# Editing a helical minibinder against a Eubacteriales ADP-ribosylglycohydrolase

This site on an ADP-ribosylglycohydrolase from Eubacteriales poses a problem of mixed chemistry. Leucines and aromatic rings lie among acidic side chains and exposed loop backbone, so a binder has to cover greasy surface without stranding polar groups away from water. Nothing here is measured: structures and outcomes alike are computed.

Target sequence: MAISRQSAYRGCLLGLAVGDAMGYTVDNRSWQEIQEDYGPNGLLGYDLVNGYADVTSYTQLAAFTCNGLLFGMTRGQLSGKMAPYIKYIEMSSREWAASQRSWGRPKSCYCWLLRRPELCRRHCMDTRMLDTLSREAPSSLESPVNNYSDPAGLTAAVGVGLFYHKDRMDWREMARLGAEAVALTHGSPTAFLTGAVLTHIISLLIRHPGAPLKKVFLAAVDAMKDQFGHQYSQAFDIATLVRHAVTYASAPDIRPVEVMEQLKCENAAQALAGAVYTCLVAEDDFDRAMIVAVNHSGRSAAVGALVGAVLGLRLGEEALPEFYIECLEPAETLRELADDMDTGCPMAQGNKLFDLDWDYKYRSGGQ

Starting binder, 70 residues: MLSAEAIRKQARFKVHLVRRMPDKKKAKEELAKELNEVLEGLKASGDPEYEEVSREIEELLEELEKEINS

Initially, the binder's first helix makes most of the contacts. Its F13 lies against target G45, Y46, L48, F323, Y324 and C327, while its R12 and R20 form salt bridges with target E326 and D287, respectively. Each variant is made from, and compared with, the parent sequence, meaning the best binder so far.

## A to R at position 6

Following A to R at position 6, the target is predicted to be bound about as well as by the parent sequence. The first-helix alanine only grazes target N50, G51 and Y52, whereas arginine rests against Y52. The added packing brings no evident benefit, and alanine stays.

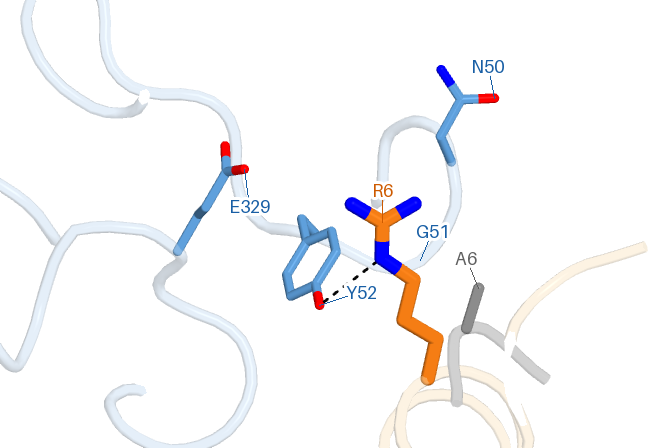
A to R at position 6 beside target N50, G51 and Y52, with the old side chain gray, the new one orange and target residues blue. Only one of the repeated predictions is pictured each time, with dashes for its possible hydrogen bonds; the description keeps to bonds found in a majority of the models.

## R to K at position 20

For the variant with R to K at position 20, we'd expect stronger binding. Lysine, late in the first helix, keeps the salt bridge to target D287 and the packing against L44, and adds a hydrogen bond to the L44 backbone. Its compact charged tip may fit here better than arginine's broad one. The edit is carried forward.

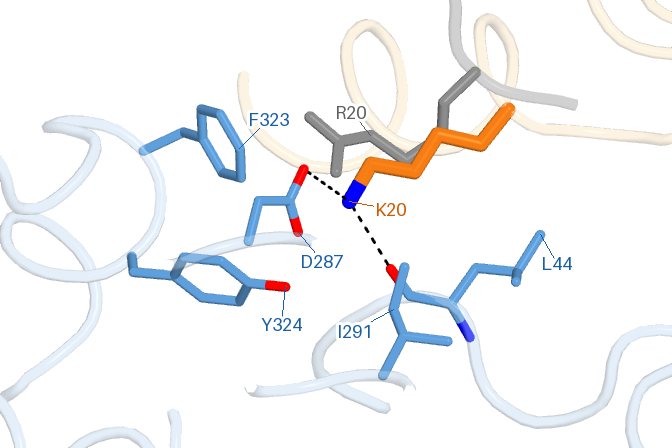
R to K at position 20, with target L44, D287 and I291.

## K to V at position 20

The complex bearing K to V at position 20 is likely far looser than with the parent sequence. No reliable placement emerges for this variant. Short, uncharged valine can reproduce neither lysine's salt bridge to target D287 nor its hydrogen bond to L44, which plausibly explains the loss. Lysine stays.

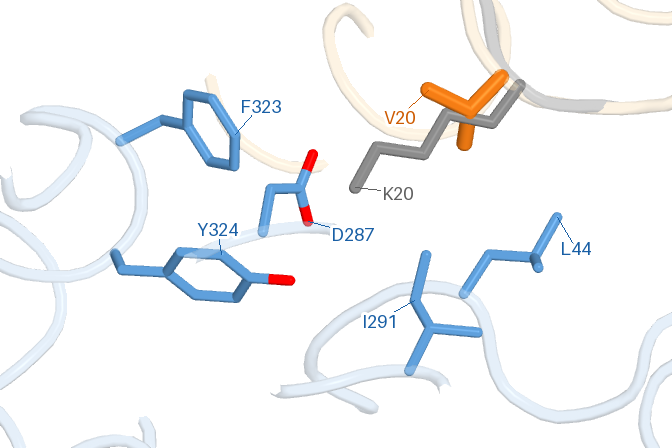
K to V at position 20, overlaid on the parent pose near target L44 and D287.

## M to L at position 21

Basically, M to L at position 21 pushes predicted binding downward. Methionine, in the loop after the first helix, only brushes target L44, while leucine packs against it. The contacts do not explain why closer packing fares worse. Methionine is retained.

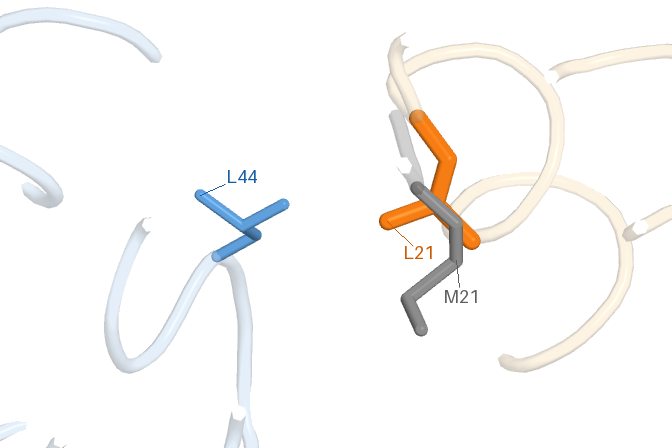
M to L at position 21, next to target L44.

## K to N at position 9

Following K to N at position 9, the target is expected to be bound far more weakly. The first-helix lysine lies against target Y52 and E326 and hydrogen-bonds to the E326 backbone. Asparagine may lack the reach and charge for this acidic neighborhood, though the variant's pose is too uncertain to tell. Lysine remains.

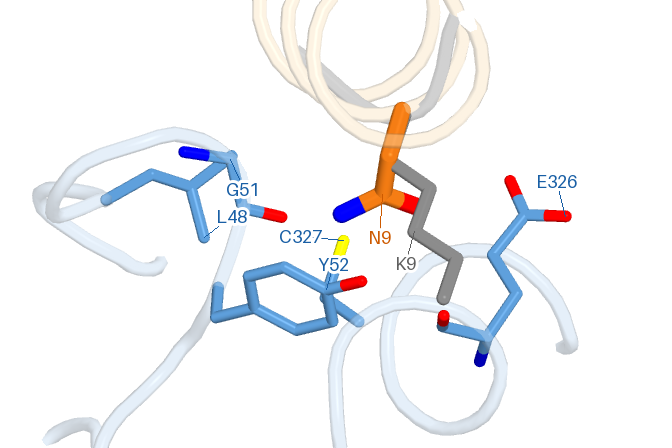
K to N at position 9, overlaid on the parent pose near target Y52 and E326.

## F to M at position 13

With F to M at position 13, we'd expect binding to be stronger than the parent sequence's. Both side chains touch target G45, Y46, L48, F323 and Y324. Elsewhere, binder R8 gains a salt bridge to target E326, and binder K9 and Q10 gain packing against target G51 and L48, respectively. Flexible methionine may let the helix settle better than a rigid ring does. The edit is kept.

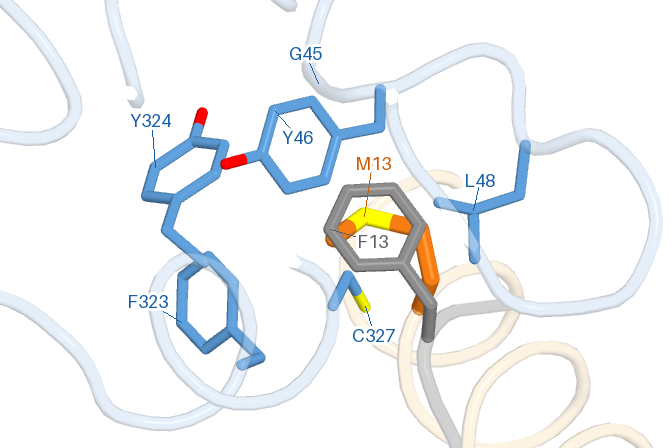
F to M at position 13, among target Y46, L48, F323 and Y324.

## L to I at position 2

The complex with L to I at position 2 is likely about as tight as before. Leucine, in the binder's N-terminal loop, leans on target N50, while isoleucine finds no lasting partner. Binder K20 picks up packing against target I291. The N50 contact appears dispensable, and the parent sequence is unchanged.

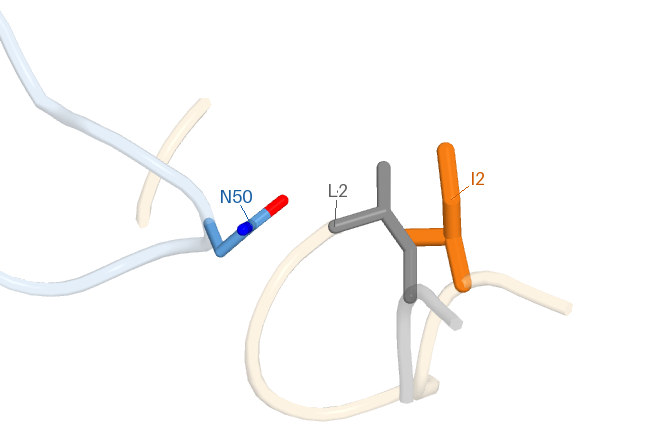
L to I at position 2, near target N50.

## M to F at position 21

M to F at position 21 pushes modelled binding sharply downward. The loop methionine makes only glancing contact with target L44, and the phenylalanine variant cannot be placed with confidence. A bulky ring may be hard to accommodate in this particular parent sequence, but no contacts establish that. The edit is dropped.

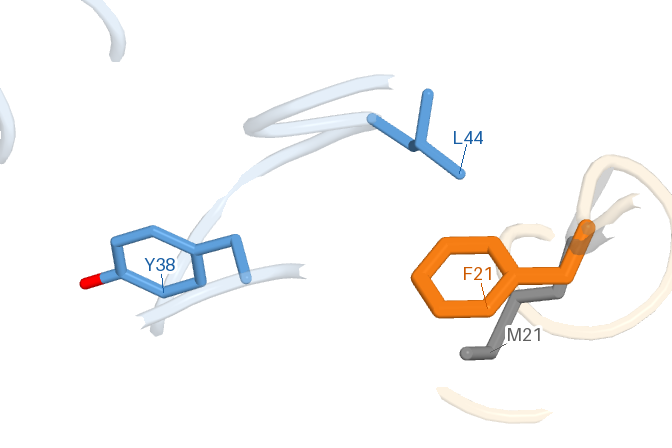
M to F at position 21, overlaid on the parent pose near target Y38 and L44.

## Q to E at position 10 and K to E at position 26

Following Q to E at position 10 and K to E at position 26, the target is predicted to be bound better. Binder E10 keeps glutamine's packing against target L48 and G51 and its hydrogen bonds to the N50 and G51 backbone. Position 26, in the second helix, has no persistent target contact either way. The binder becomes more negative, but the contacts do not explain the gain, and neither edit can be credited alone. Both are carried forward.

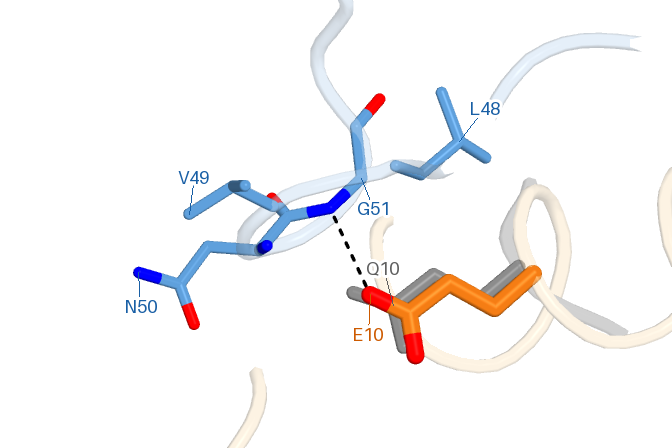
Q to E at position 10, with target L48, N50 and G51.

## M to F at position 13

For the variant with M to F at position 13, we'd expect much weaker binding. The restored ring touches the same target residues as methionine, yet binder R8 loses its salt bridge to target E326, and binder A6 and K9 lose packing against target N50 and C327, respectively. This again suggests that position 13 governs how the surrounding helix sits. Methionine stays.

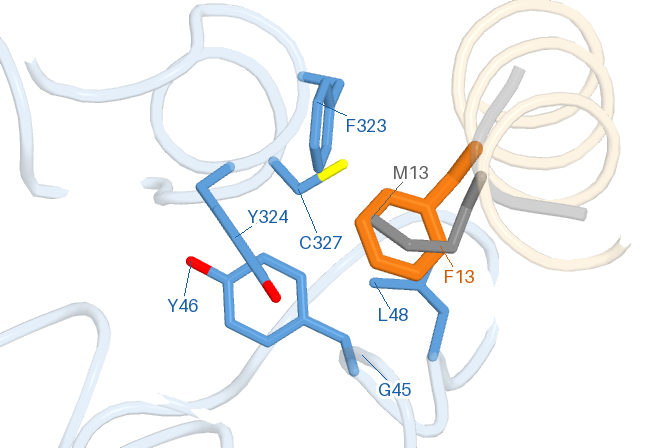
M to F at position 13, among target Y46, L48, F323 and C327.

## E to R at position 10

The complex bearing E to R at position 10 is likely far looser. Glutamate hydrogen-bonds to the backbone of target N50 and G51, whereas the arginine variant has no dependable pose. Glutamine and glutamate can both accept hydrogen bonds from backbone amides, so the larger, donor-only arginine side chain may be mismatched to this loop. Glutamate is retained.

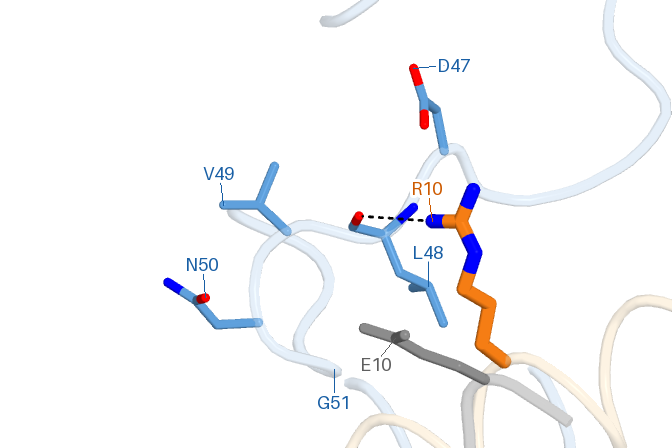
E to R at position 10, overlaid on the parent pose near target D47, N50 and G51.

## L to K at position 2

Basically, L to K at position 2 pushes predicted binding upward. Packing against target N50 gives way to a salt bridge with target D47, and the binder shifts. Binder K9 moves from target G51 to L48, and binder E10 hydrogen-bonds to the L48 backbone. These gains seem to outweigh both the lost bridge from binder R8 to target E326 and the approach of binder E10 to the like-charged D47. The edit joins the parent sequence.

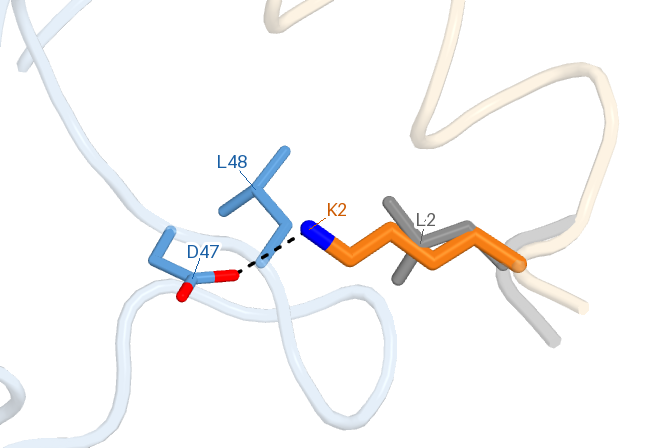
L to K at position 2 near target D47 and L48, with the old binder overlaid on the new pose.

## K to E at position 2

Following K to E at position 2, the target is expected to be bound less well. The salt bridge to target D47 disappears, and glutamate, presumably repelled, only skims target N50. The binder shifts and its R8 pairs with target E326 again, apparently without making up the loss. Lysine stays.

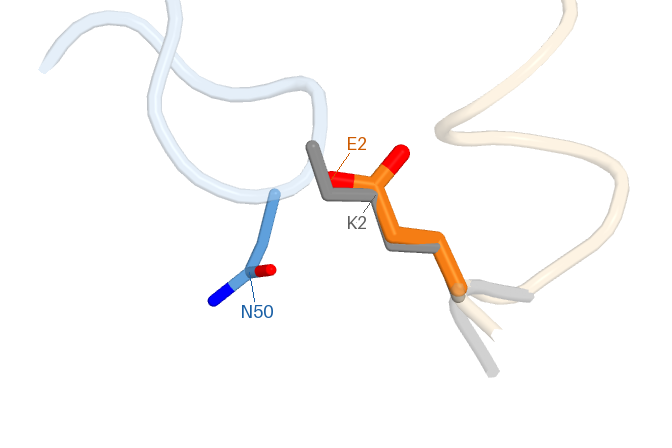
K to E at position 2 near target N50, with the old binder overlaid on the new pose.

## D to S at position 23

With D to S at position 23, we'd expect weaker binding. The loop aspartate is just within reach of target R255, while serine has no stable contact. The pose shifts, and binder K2 loses its bridge to target D47. A loose attraction to R255 may help orient the binder, or aspartate may support its own loop. It is retained.

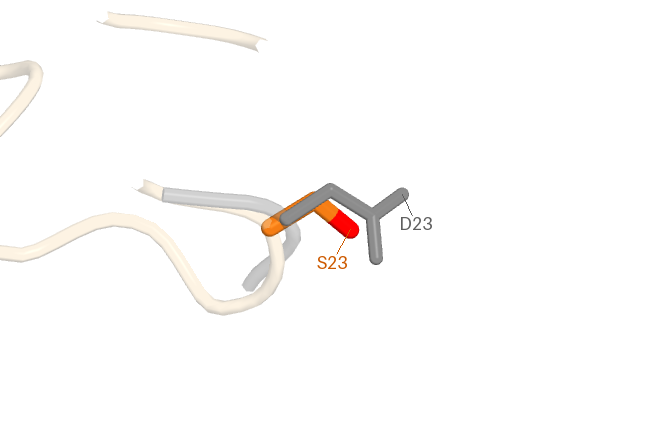
D to S at position 23, with the old binder overlaid on the new pose and no target residue close enough to draw.

## M to F at position 21 and E to K at position 37

The complex with M to F at position 21 and E to K at position 37 is likely about as tight as the parent sequence's. Methionine by now packs against target N41 and I291, and phenylalanine keeps both and adds L44. Position 37, in the second helix, stays off the interface. The ring's earlier penalty is absent, perhaps because the sequence and pose have changed, though compensation by the second edit is possible. Neither is kept.

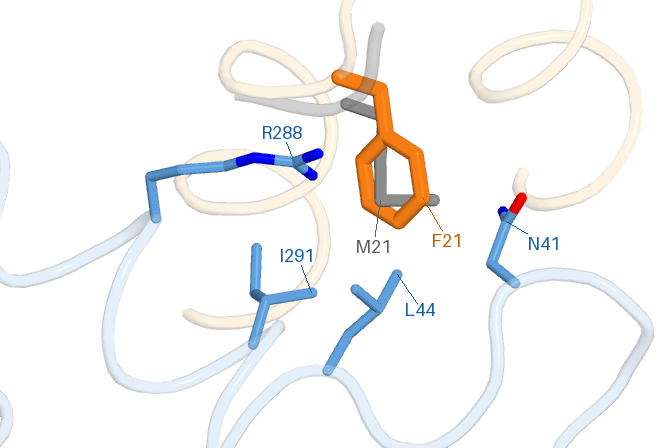
M to F at position 21, with target N41, L44 and I291.

## S to I at position 54 and K to R at position 66

Together, S to I at position 54 and K to R at position 66 leave predicted binding about where it is. Both lie in the third helix and hold no regular contact with the target before or after, which fits the neutral result. Neither is carried forward.

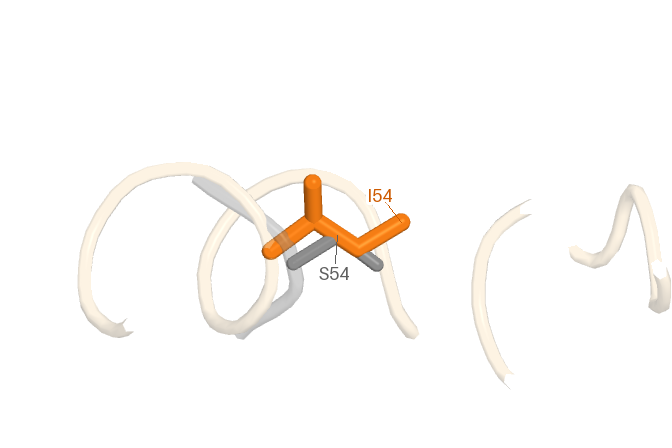
S to I at position 54, with no target residue close enough to draw.

## M to N at position 13 and L to M at position 31

Following M to N at position 13 and L to M at position 31, the target is predicted to be bound far worse. Asparagine hydrogen-bonds to the backbone of target Y46 and touches L48, but gives up methionine's packing against G45, Y46 and F323. Position 31, in the second helix, loses a faint contact with target N41. The pose shifts, separating binder K2 from target D47. Lost nonpolar packing is a plausible cause, although the edits are not tested separately. Both are dropped.

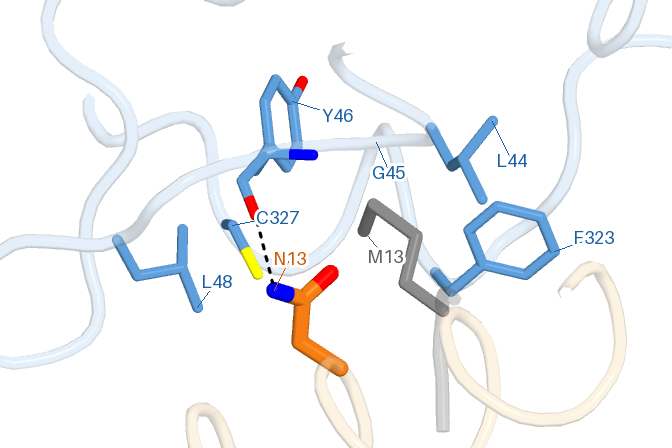
M to N at position 13, among target G45, Y46, L48 and F323.

## The final design and what the target wants

The best design combines L to K at position 2, Q to E at position 10, F to M at position 13, R to K at position 20 and K to E at position 26. It is predicted to bind far better than the starting binder, with a confidently modelled interface.

Final sequence: MKSAEAIRKEARMKVHLVRKMPDKKEAKEELAKELNEVLEGLKASGDPEYEEVSREIEELLEELEKEINS

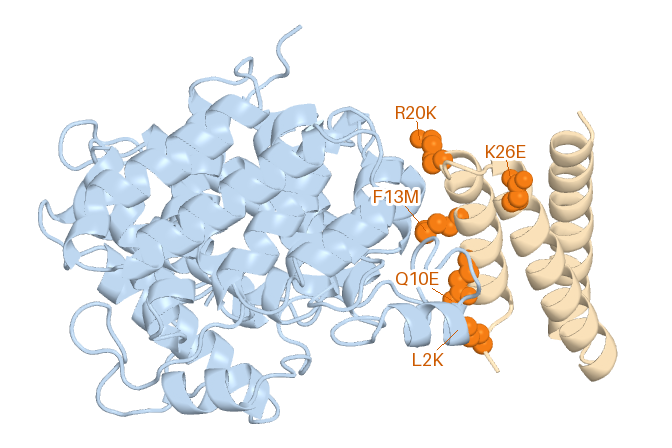
The final complex, with the target pale blue, the binder pale orange and side chains that differ from the start as orange spheres.

The predictions favor a helix with a nonpolar center and a lysine toward each end of the interface. Flexible binder M13 covers target G45, Y46 and F323, while binder L17, V18 and M21 extend the packing across target L44 and I291. Binder K2 pairs with target D47, and binder K20 with target D285 and D287. They also favor a long lysine at binder position 9 and a hydrogen-bond acceptor at position 10, both against target L48, along with aspartate at position 23.

They disfavor valine at binder position 20, asparagine at 9, arginine at 10, an acid at 2, and phenylalanine or probably a small polar residue at 13. Position 21 appears to depend on context, and no replacement tried there improves on methionine, even when it adds packing.